# Reshaping an antibody Fv against a DUF4387 family protein

A phenylalanine on a strand of the target, a DUF4387 family protein, offered an aromatic surface amid charged side chains. A leucine in a nearby helix extended this hydrophobic patch.

Target sequence: MAKLKDVARYVRSKAAGPFWITVDIFFPSRDVYDISRDAAGLATTAIEQALRLDPGSAKRVDVPDLAVIKYAYPRRHAQGGAFERDMHGGQQFVPLLELEI

Starting Fv: VH: QVQLQESGPGLVKPSQTLSLTCSFSGFSLSVSEMGVGWIRQPSGKGLEWLAHIKKDDSTNYNPSLKSRLTISKDTSKNQVSLKITSVTAADTAVYFCARVADEYLIFSSWGQGTLVTVSS VL: DIQMTQSTSSLSASVGDRVTITCRASQSTDSDVNWYQQKPGKAVKLLIYWNRLLRSGVPSRFSGSGSGTDYTLTISSLQQEDFATYFCQQGDDGRVTFGQGTKLEIK

Co-folded model of the target and the binder:
């Protein structure tokens, strides 16, 4: 088993409007993407658990041409709301770095 | 293999409508994260984005040209079309279509371009 | 709209040189900058996306860097086939802007 941080080239999260977060996982090549894409740790359910999301709330989209897996999910607090600690969503990916895949 | 090819009239008279077609293969607009966009380049100048369209019919237009642009698709034919109304000499350019890979507007594959000249 | 400015329109260098092409955004882009190569008579090619990720098949001598408003494309050892015009581009809020382009000429 390998940690996501050791397999992925780049992991990013970003706000998509006030109600959504996207997380993107970029692999170093198409070959690494092809090997990794079916890993149990990258199943949408595994990502939901790692990010503590409600079951079924995230959507996964693959972009094989760019060696990317995208996940989109509702943010817990609207951007700029009273409980928001990460207005741009740039730190949402951090729990995934140690994820075993 | 992703391939895109533009076709257009070559020559259009001022005040007429310019119609362009992008025919593509190697991907389908049935995939929700794929789109097709149009970019133009006047001779010796830079690139100007015009519009793009995705599977869900969401469209985005360059606001400076929006009133003159219409983008549409025919998913069964793997074609995307662009119309530009009331053309002038300023619309003379090479017109490219390109695949938009995701909502972050990455133009991952481009056609070779087709020259359109607006002249009397 | 975010404007992208490539202040150098033309640049000459020799094979083997390290070349840097710069691009400035009118406001922060959160590193959402892409780089393209255009050769006469050829389709435009994506080189770098999201500022630093190499498109599959692009030589490793190409790299992107920068953040905020200032971004660069670097060619670490220029090759004869790198003669081309290079464009930066950003996409935000469904809108796309390109830099004016930098023509790289090989001495």

All structures and outcomes here were computed, and none was tested experimentally. Binder residues are labelled heavy or light and numbered sequentially along each chain. Each variant was made from the baseline, meaning the best design up to that point, and compared with it.

In the starting model, light Y49, W50 and L53 gathered around target F26, while light Y49 and heavy I106 lay against target L66. Salt bridges joined light D32 to target R12 and K14, heavy R99 and light R55 to target D65, and heavy E103 to target K70.

## 1. Heavy 33 and 99

Per the run, E to F at heavy position 33 with R to V at heavy position 99 appeared to compromise predicted binding. Heavy E33, in CDR-H1, had rested on target V61, and heavy R99, in CDR-H3, had paired with target D65. Valine could not supply that charge, but the variant had no reliable pose and neither change could be singled out. The starting design remained the baseline.

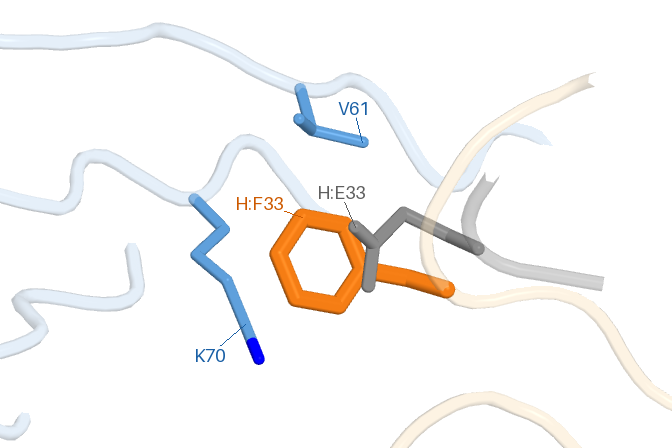
E to F at heavy position 33 near target V61 and K70, with the old side chain gray, the new one orange and target residues blue. The close-ups each come from a single predicted structure, whose polar contacts are dashed; the description keeps to bonds found in a majority of the models.

## 2. Light 32

The variant with D to R at light position 32 underperformed the baseline in predicted binding and was dropped. This CDR-L1 aspartate had bridged target R12 and K14. No dependable pose emerged for the arginine, though repulsion from those basic residues was a plausible cause.

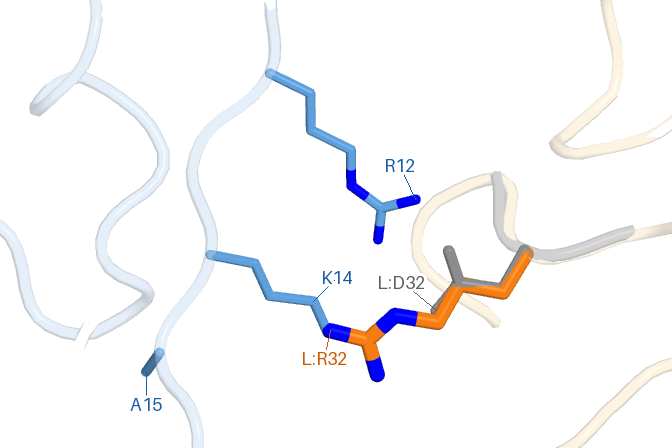
D to R at light position 32, laid onto the earlier design's pose, with target R12, K14 and A15.

## 3. Heavy 29 and light 52

L to K at heavy position 29 with R to N at light position 52: a worse predicted binder, and not kept. Light R52, in CDR-L2, had lain against target Y10 and hydrogen-bonded to it, whereas heavy L29, in CDR-H1, had no consistent target contact. The new pose was uncertain, leaving open whether a lost contact or a disturbed loop was responsible.

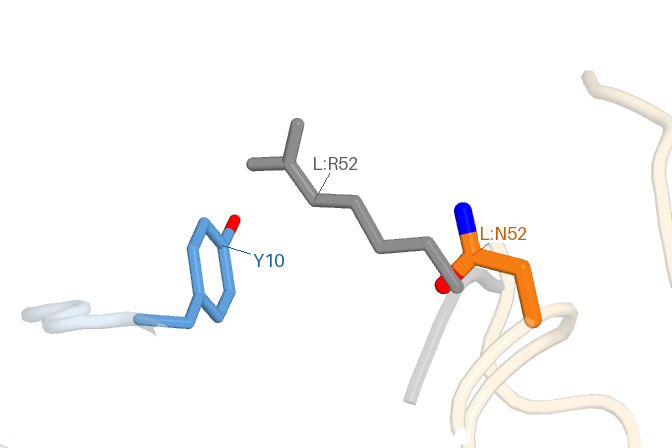
R to N at light position 52, with target Y10.

## 4. Light 50

Introduced into the binder, W to M at light position 50 gave a greatly improved predicted affinity. The CDR-L2 tryptophan had touched target R12, D24 and F26, of which methionine kept only F26. Heavy Y104 now reached target F26 too, while light R52 lost its hydrogen bond to target Y10. The slimmer, flexible side chain may have let its neighbors settle around the ring. This variant became the baseline.

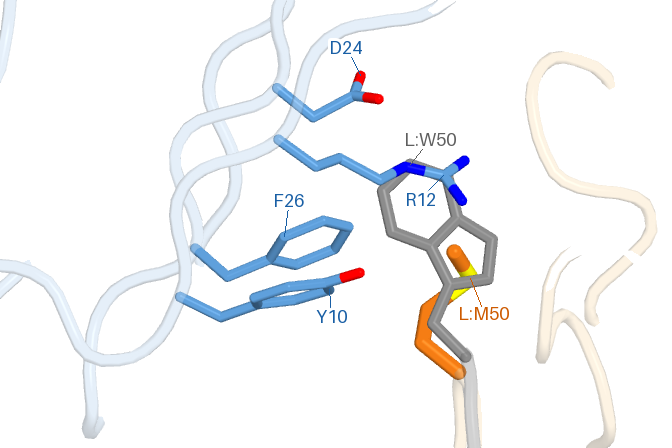
W to M at light position 50, with target Y10, R12, D24 and F26.

## 5. Heavy 99 and 106

According to the model, R to L at heavy position 99 with I to K at heavy position 106 likely diminished binding sharply. These CDR-H3 residues had contacted target D65 and L66, respectively. The variant could not be placed reliably. Removing a positive charge near an aspartate and adding one near a leucine probably suited neither surface, and the baseline stood.

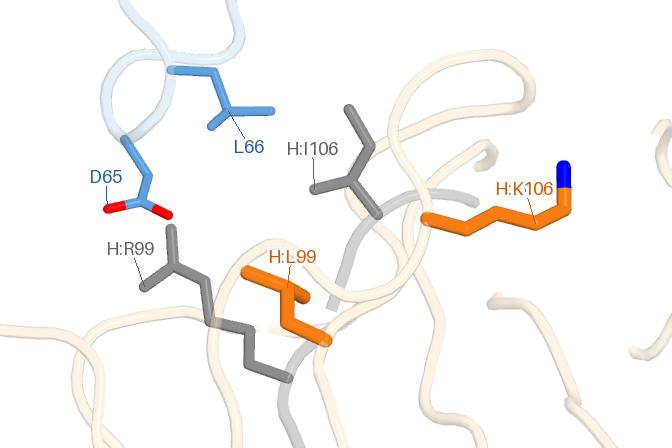
R to L at heavy position 99 and I to K at heavy position 106, with target D65 and L66.

## 6. Heavy 106 and light 53

With I to G at heavy position 106 and L to G at light position 53 applied, predicted binding was greatly reduced. Heavy G106 lost the contact with target L66. Light L53, in CDR-L2, had covered target R9 and F26, but glycine only grazed R9. Heavy Y104 also left target F26. A new salt bridge from heavy D102 to target K70 apparently could not offset the missing hydrophobic surface. Both changes were discarded.

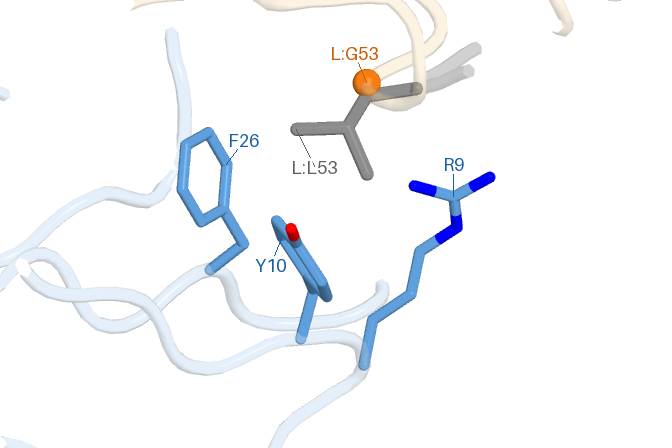
L to G at light position 53, with target R9, Y10 and F26.

## 7. Light 53

L to Q at light position 53 appeared to weaken computed binding and was not retained. Glutamine still met target F26 but no longer R9. Heavy Y104 lost target F26 and light R52 lost target Y10, although heavy E103 gained a salt bridge to target K70. Leucine's branched, nonpolar shape seemed to support the surrounding packing better.

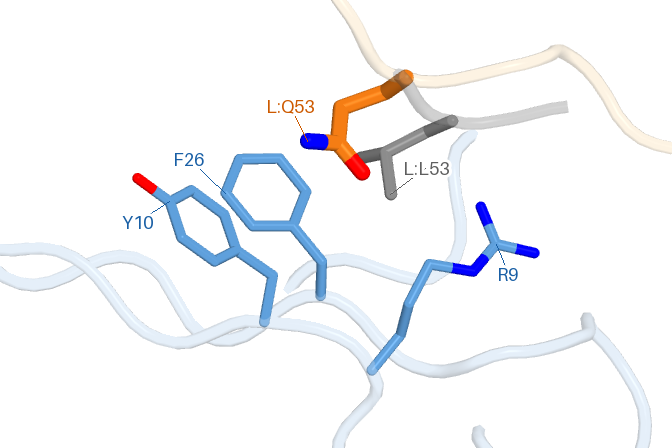
L to Q at light position 53, with target R9, Y10 and F26.

## 8. Light 49

The variant with Y to F at light position 49 roughly paralleled the baseline in predicted binding. This framework ring stayed against target F26 and L66 but lost its hydrogen bond to the L66 backbone. The hydroxyl seemed dispensable, though new interactions, including a backbone hydrogen bond from light L54 to target R9, may have compensated. The baseline kept tyrosine.

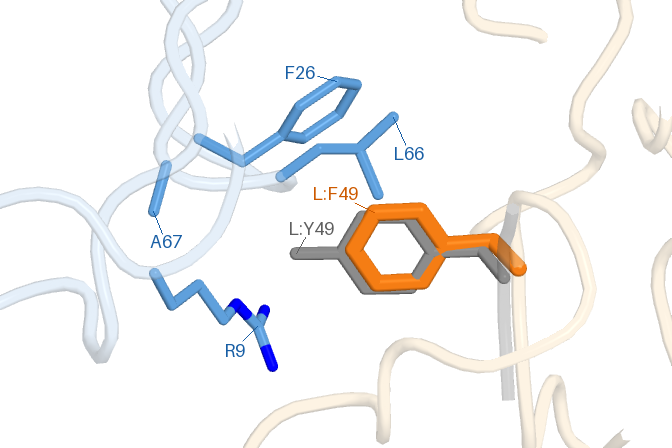
Y to F at light position 49, with target R9, F26, L66 and A67.

## 9. Light 53

L to D at light position 53: a far worse predicted binder, so leucine stayed. It had contacted target R9 and F26, whereas aspartate yielded no trustworthy pose. Any attraction to the arginine was probably outweighed by the cost of burying a carboxylate beside the aromatic ring.

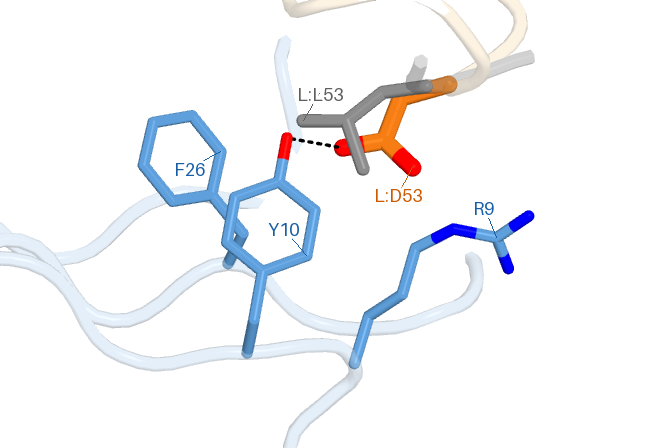
L to D at light position 53, with target R9, Y10 and F26.

## 10. Heavy 104 and light 52

Introduced together, Y to R at heavy position 104 and R to V at light position 52 compromised predicted affinity. The CDR-H3 tyrosine had hydrogen-bonded to target D24 and lain across target D24, F26, V68 and K70. Arginine formed a salt bridge with D24 and kept F26, but gave up the others. Light V52 still touched target Y10, while heavy S108 lost its hydrogen bond to target D65. Narrower packing may have contributed, and neither change was kept.

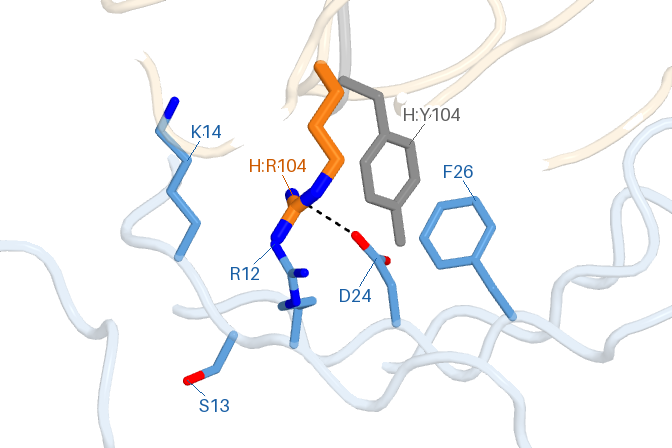
Y to R at heavy position 104, with the old binder laid onto the new pose, beside target R12, S13, K14, D24 and F26.

## 11. Heavy 109 and light 49

From what the model said, S to H at heavy position 109 with Y to R at light position 49 likely diminished binding severely. Heavy S109, in CDR-H3, had only brushed target D65, and histidine found no steady partner. Light R49 preserved the contacts with target L66, hydrogen bond included, but lost target F26. Light-chain salt bridges to target K14 and D65 also disappeared. Alongside variant 8, this suggested that the ring mattered more than the hydrogen bond, although the histidine's share was unknown. The baseline was unchanged.

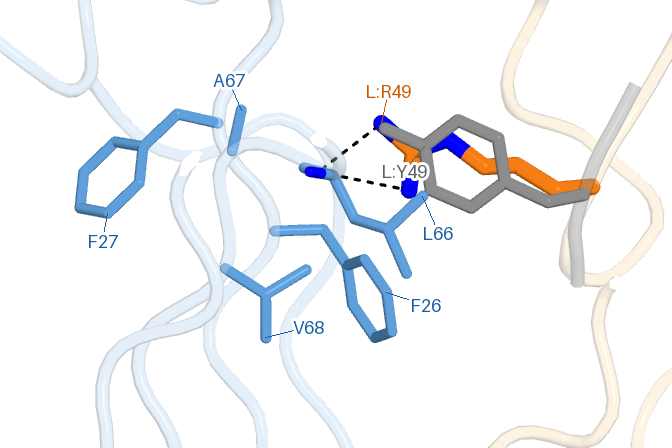
Y to R at light position 49, with target F26, F27, L66, A67 and V68.

## 12. Light 32 and 49

With D to L at light position 32 and Y to A at light position 49 applied, expected binding was much reduced, and the variant was dropped. It lacked both the charge that had paired with target R12 and K14 and the ring that had covered target F26 and L66. Either loss could have mattered, and no convincing pose remained to inspect.

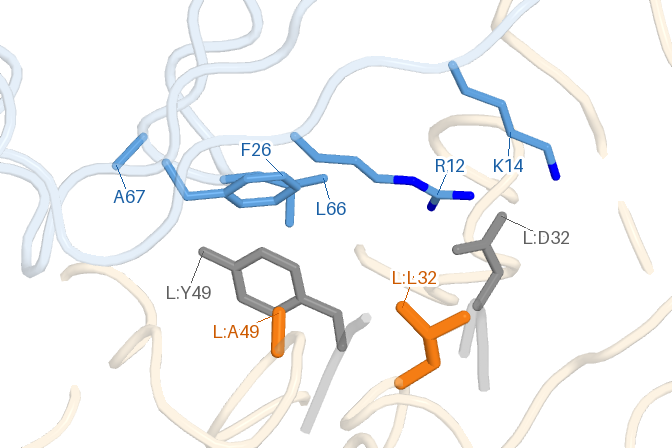
Y to A at light position 49 and D to L at light position 32, with target R12, K14, F26, L66 and A67.

## 13. Heavy 101 and light 55

Per the run, A to F at heavy position 101 with R to L at light position 55 appeared to boost predicted binding. The CDR-H3 alanine had scarcely reached target L66, whereas phenylalanine nestled among target F26, V63, L66, V68 and K70. Light L55, in CDR-L2, gave up the salt bridge to target D65, and light M50 gained packing and a backbone hydrogen bond with target Y10. Filling a largely hydrophobic hollow was a plausible explanation, but neither change was tested alone. Both entered the baseline.

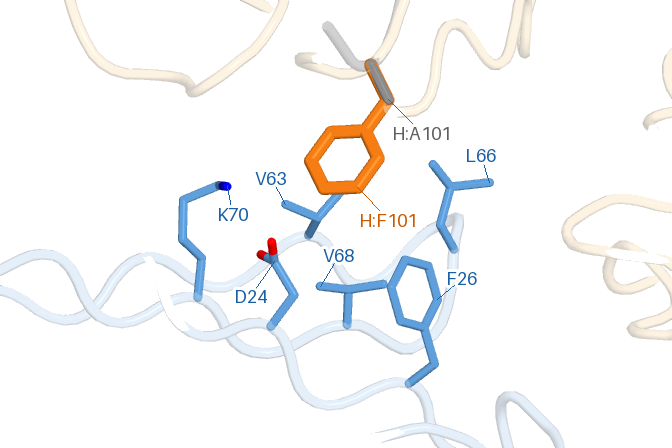
A to F at heavy position 101, with the old binder laid onto the new pose, among target D24, F26, V63, L66, V68 and K70.

## 14. Heavy 99 and 108

The variant with R to Y at heavy position 99 and S to Y at heavy position 108 fell short of the baseline in predicted binding and was set aside. Heavy Y108, in CDR-H3, spread over target V63, D65 and L66, where serine had only skimmed L66. Heavy Y99, however, lost the salt bridge to target D65 and made no lasting contact. The added packing apparently did not replace the charge pair.

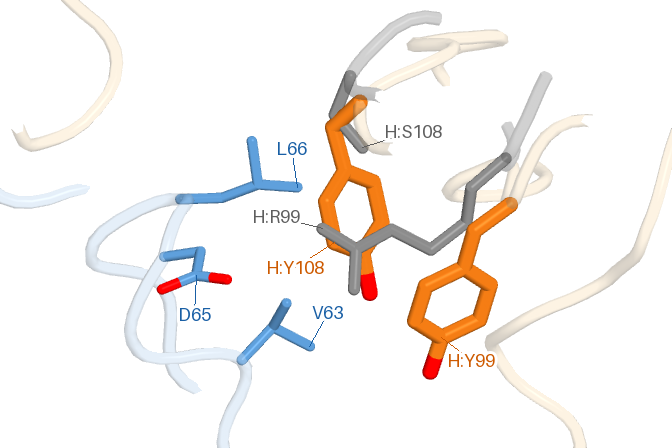
S to Y at heavy position 108 and R to Y at heavy position 99, with target V63, D65 and L66.

## 15. Heavy 33 and light 32

E to D at heavy position 33 with D to E at light position 32: a better predicted binder. Heavy D33 kept target K70 and added target V61. The salt bridge from light position 32 moved from target R12 to K14, while light D30 gained a backbone hydrogen bond to target R12. Heavy Y104 reached target K14 but lost its hydrogen bond to target D24. Adjusting reach while preserving charge may have refined the fit, and the pair was carried forward.

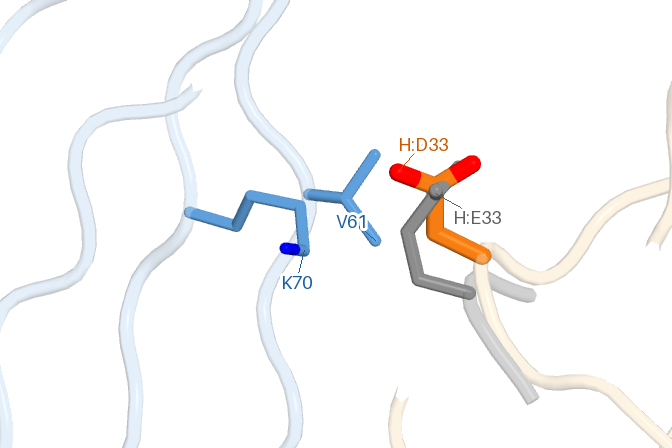
E to D at heavy position 33, with target V61 and K70.

## What the predictions favored

Variant 15 was the best design overall, with a confidently modelled interface and far better predicted binding than the start. It carried heavy D33 and F101 and light E32, M50 and L55.

Final Fv: VH: QVQLQESGPGLVKPSQTLSLTCSFSGFSLSVSDMGVGWIRQPSGKGLEWLAHIKKDDSTNYNPSLKSRLTISKDTSKNQVSLKITSVTAADTAVYFCARVFDEYLIFSSWGQGTLVTVSS VL: DIQMTQSTSSLSASVGDRVTITCRASQSTDSEVNWYQQKPGKAVKLLIYMNRLLLSGVPSRFSGSGSGTDYTLTISSLQQEDFATYFCQQGDDGRVTFGQGTKLEIK

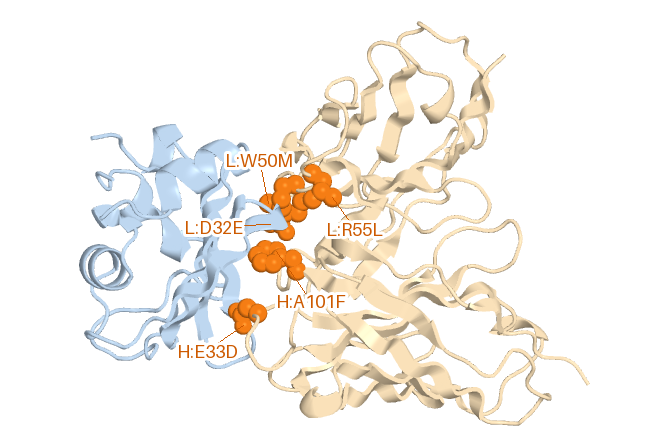
The final complex, with the target pale blue, the binder pale orange and side chains that differ from the start as orange spheres.

The predictions favored a fitted hydrophobic cover over target F26 and L66: an aromatic ring at light 49, methionine over tryptophan at light 50, and leucine at light 53. Paired changes also pointed, less directly, to phenylalanine at heavy 101, tyrosine at heavy 104 and isoleucine at heavy 106.

Around that core, they favored an acid at light 32 facing target R12 and K14, arginine at heavy 99 facing target D65 and, tentatively, a short acid at heavy 33 near target V61 and K70. They disfavored a positive charge at light 32, polar or acidic replacements at light 53, and combinations that stripped away the core's nonpolar side chains or replaced them with charged ones.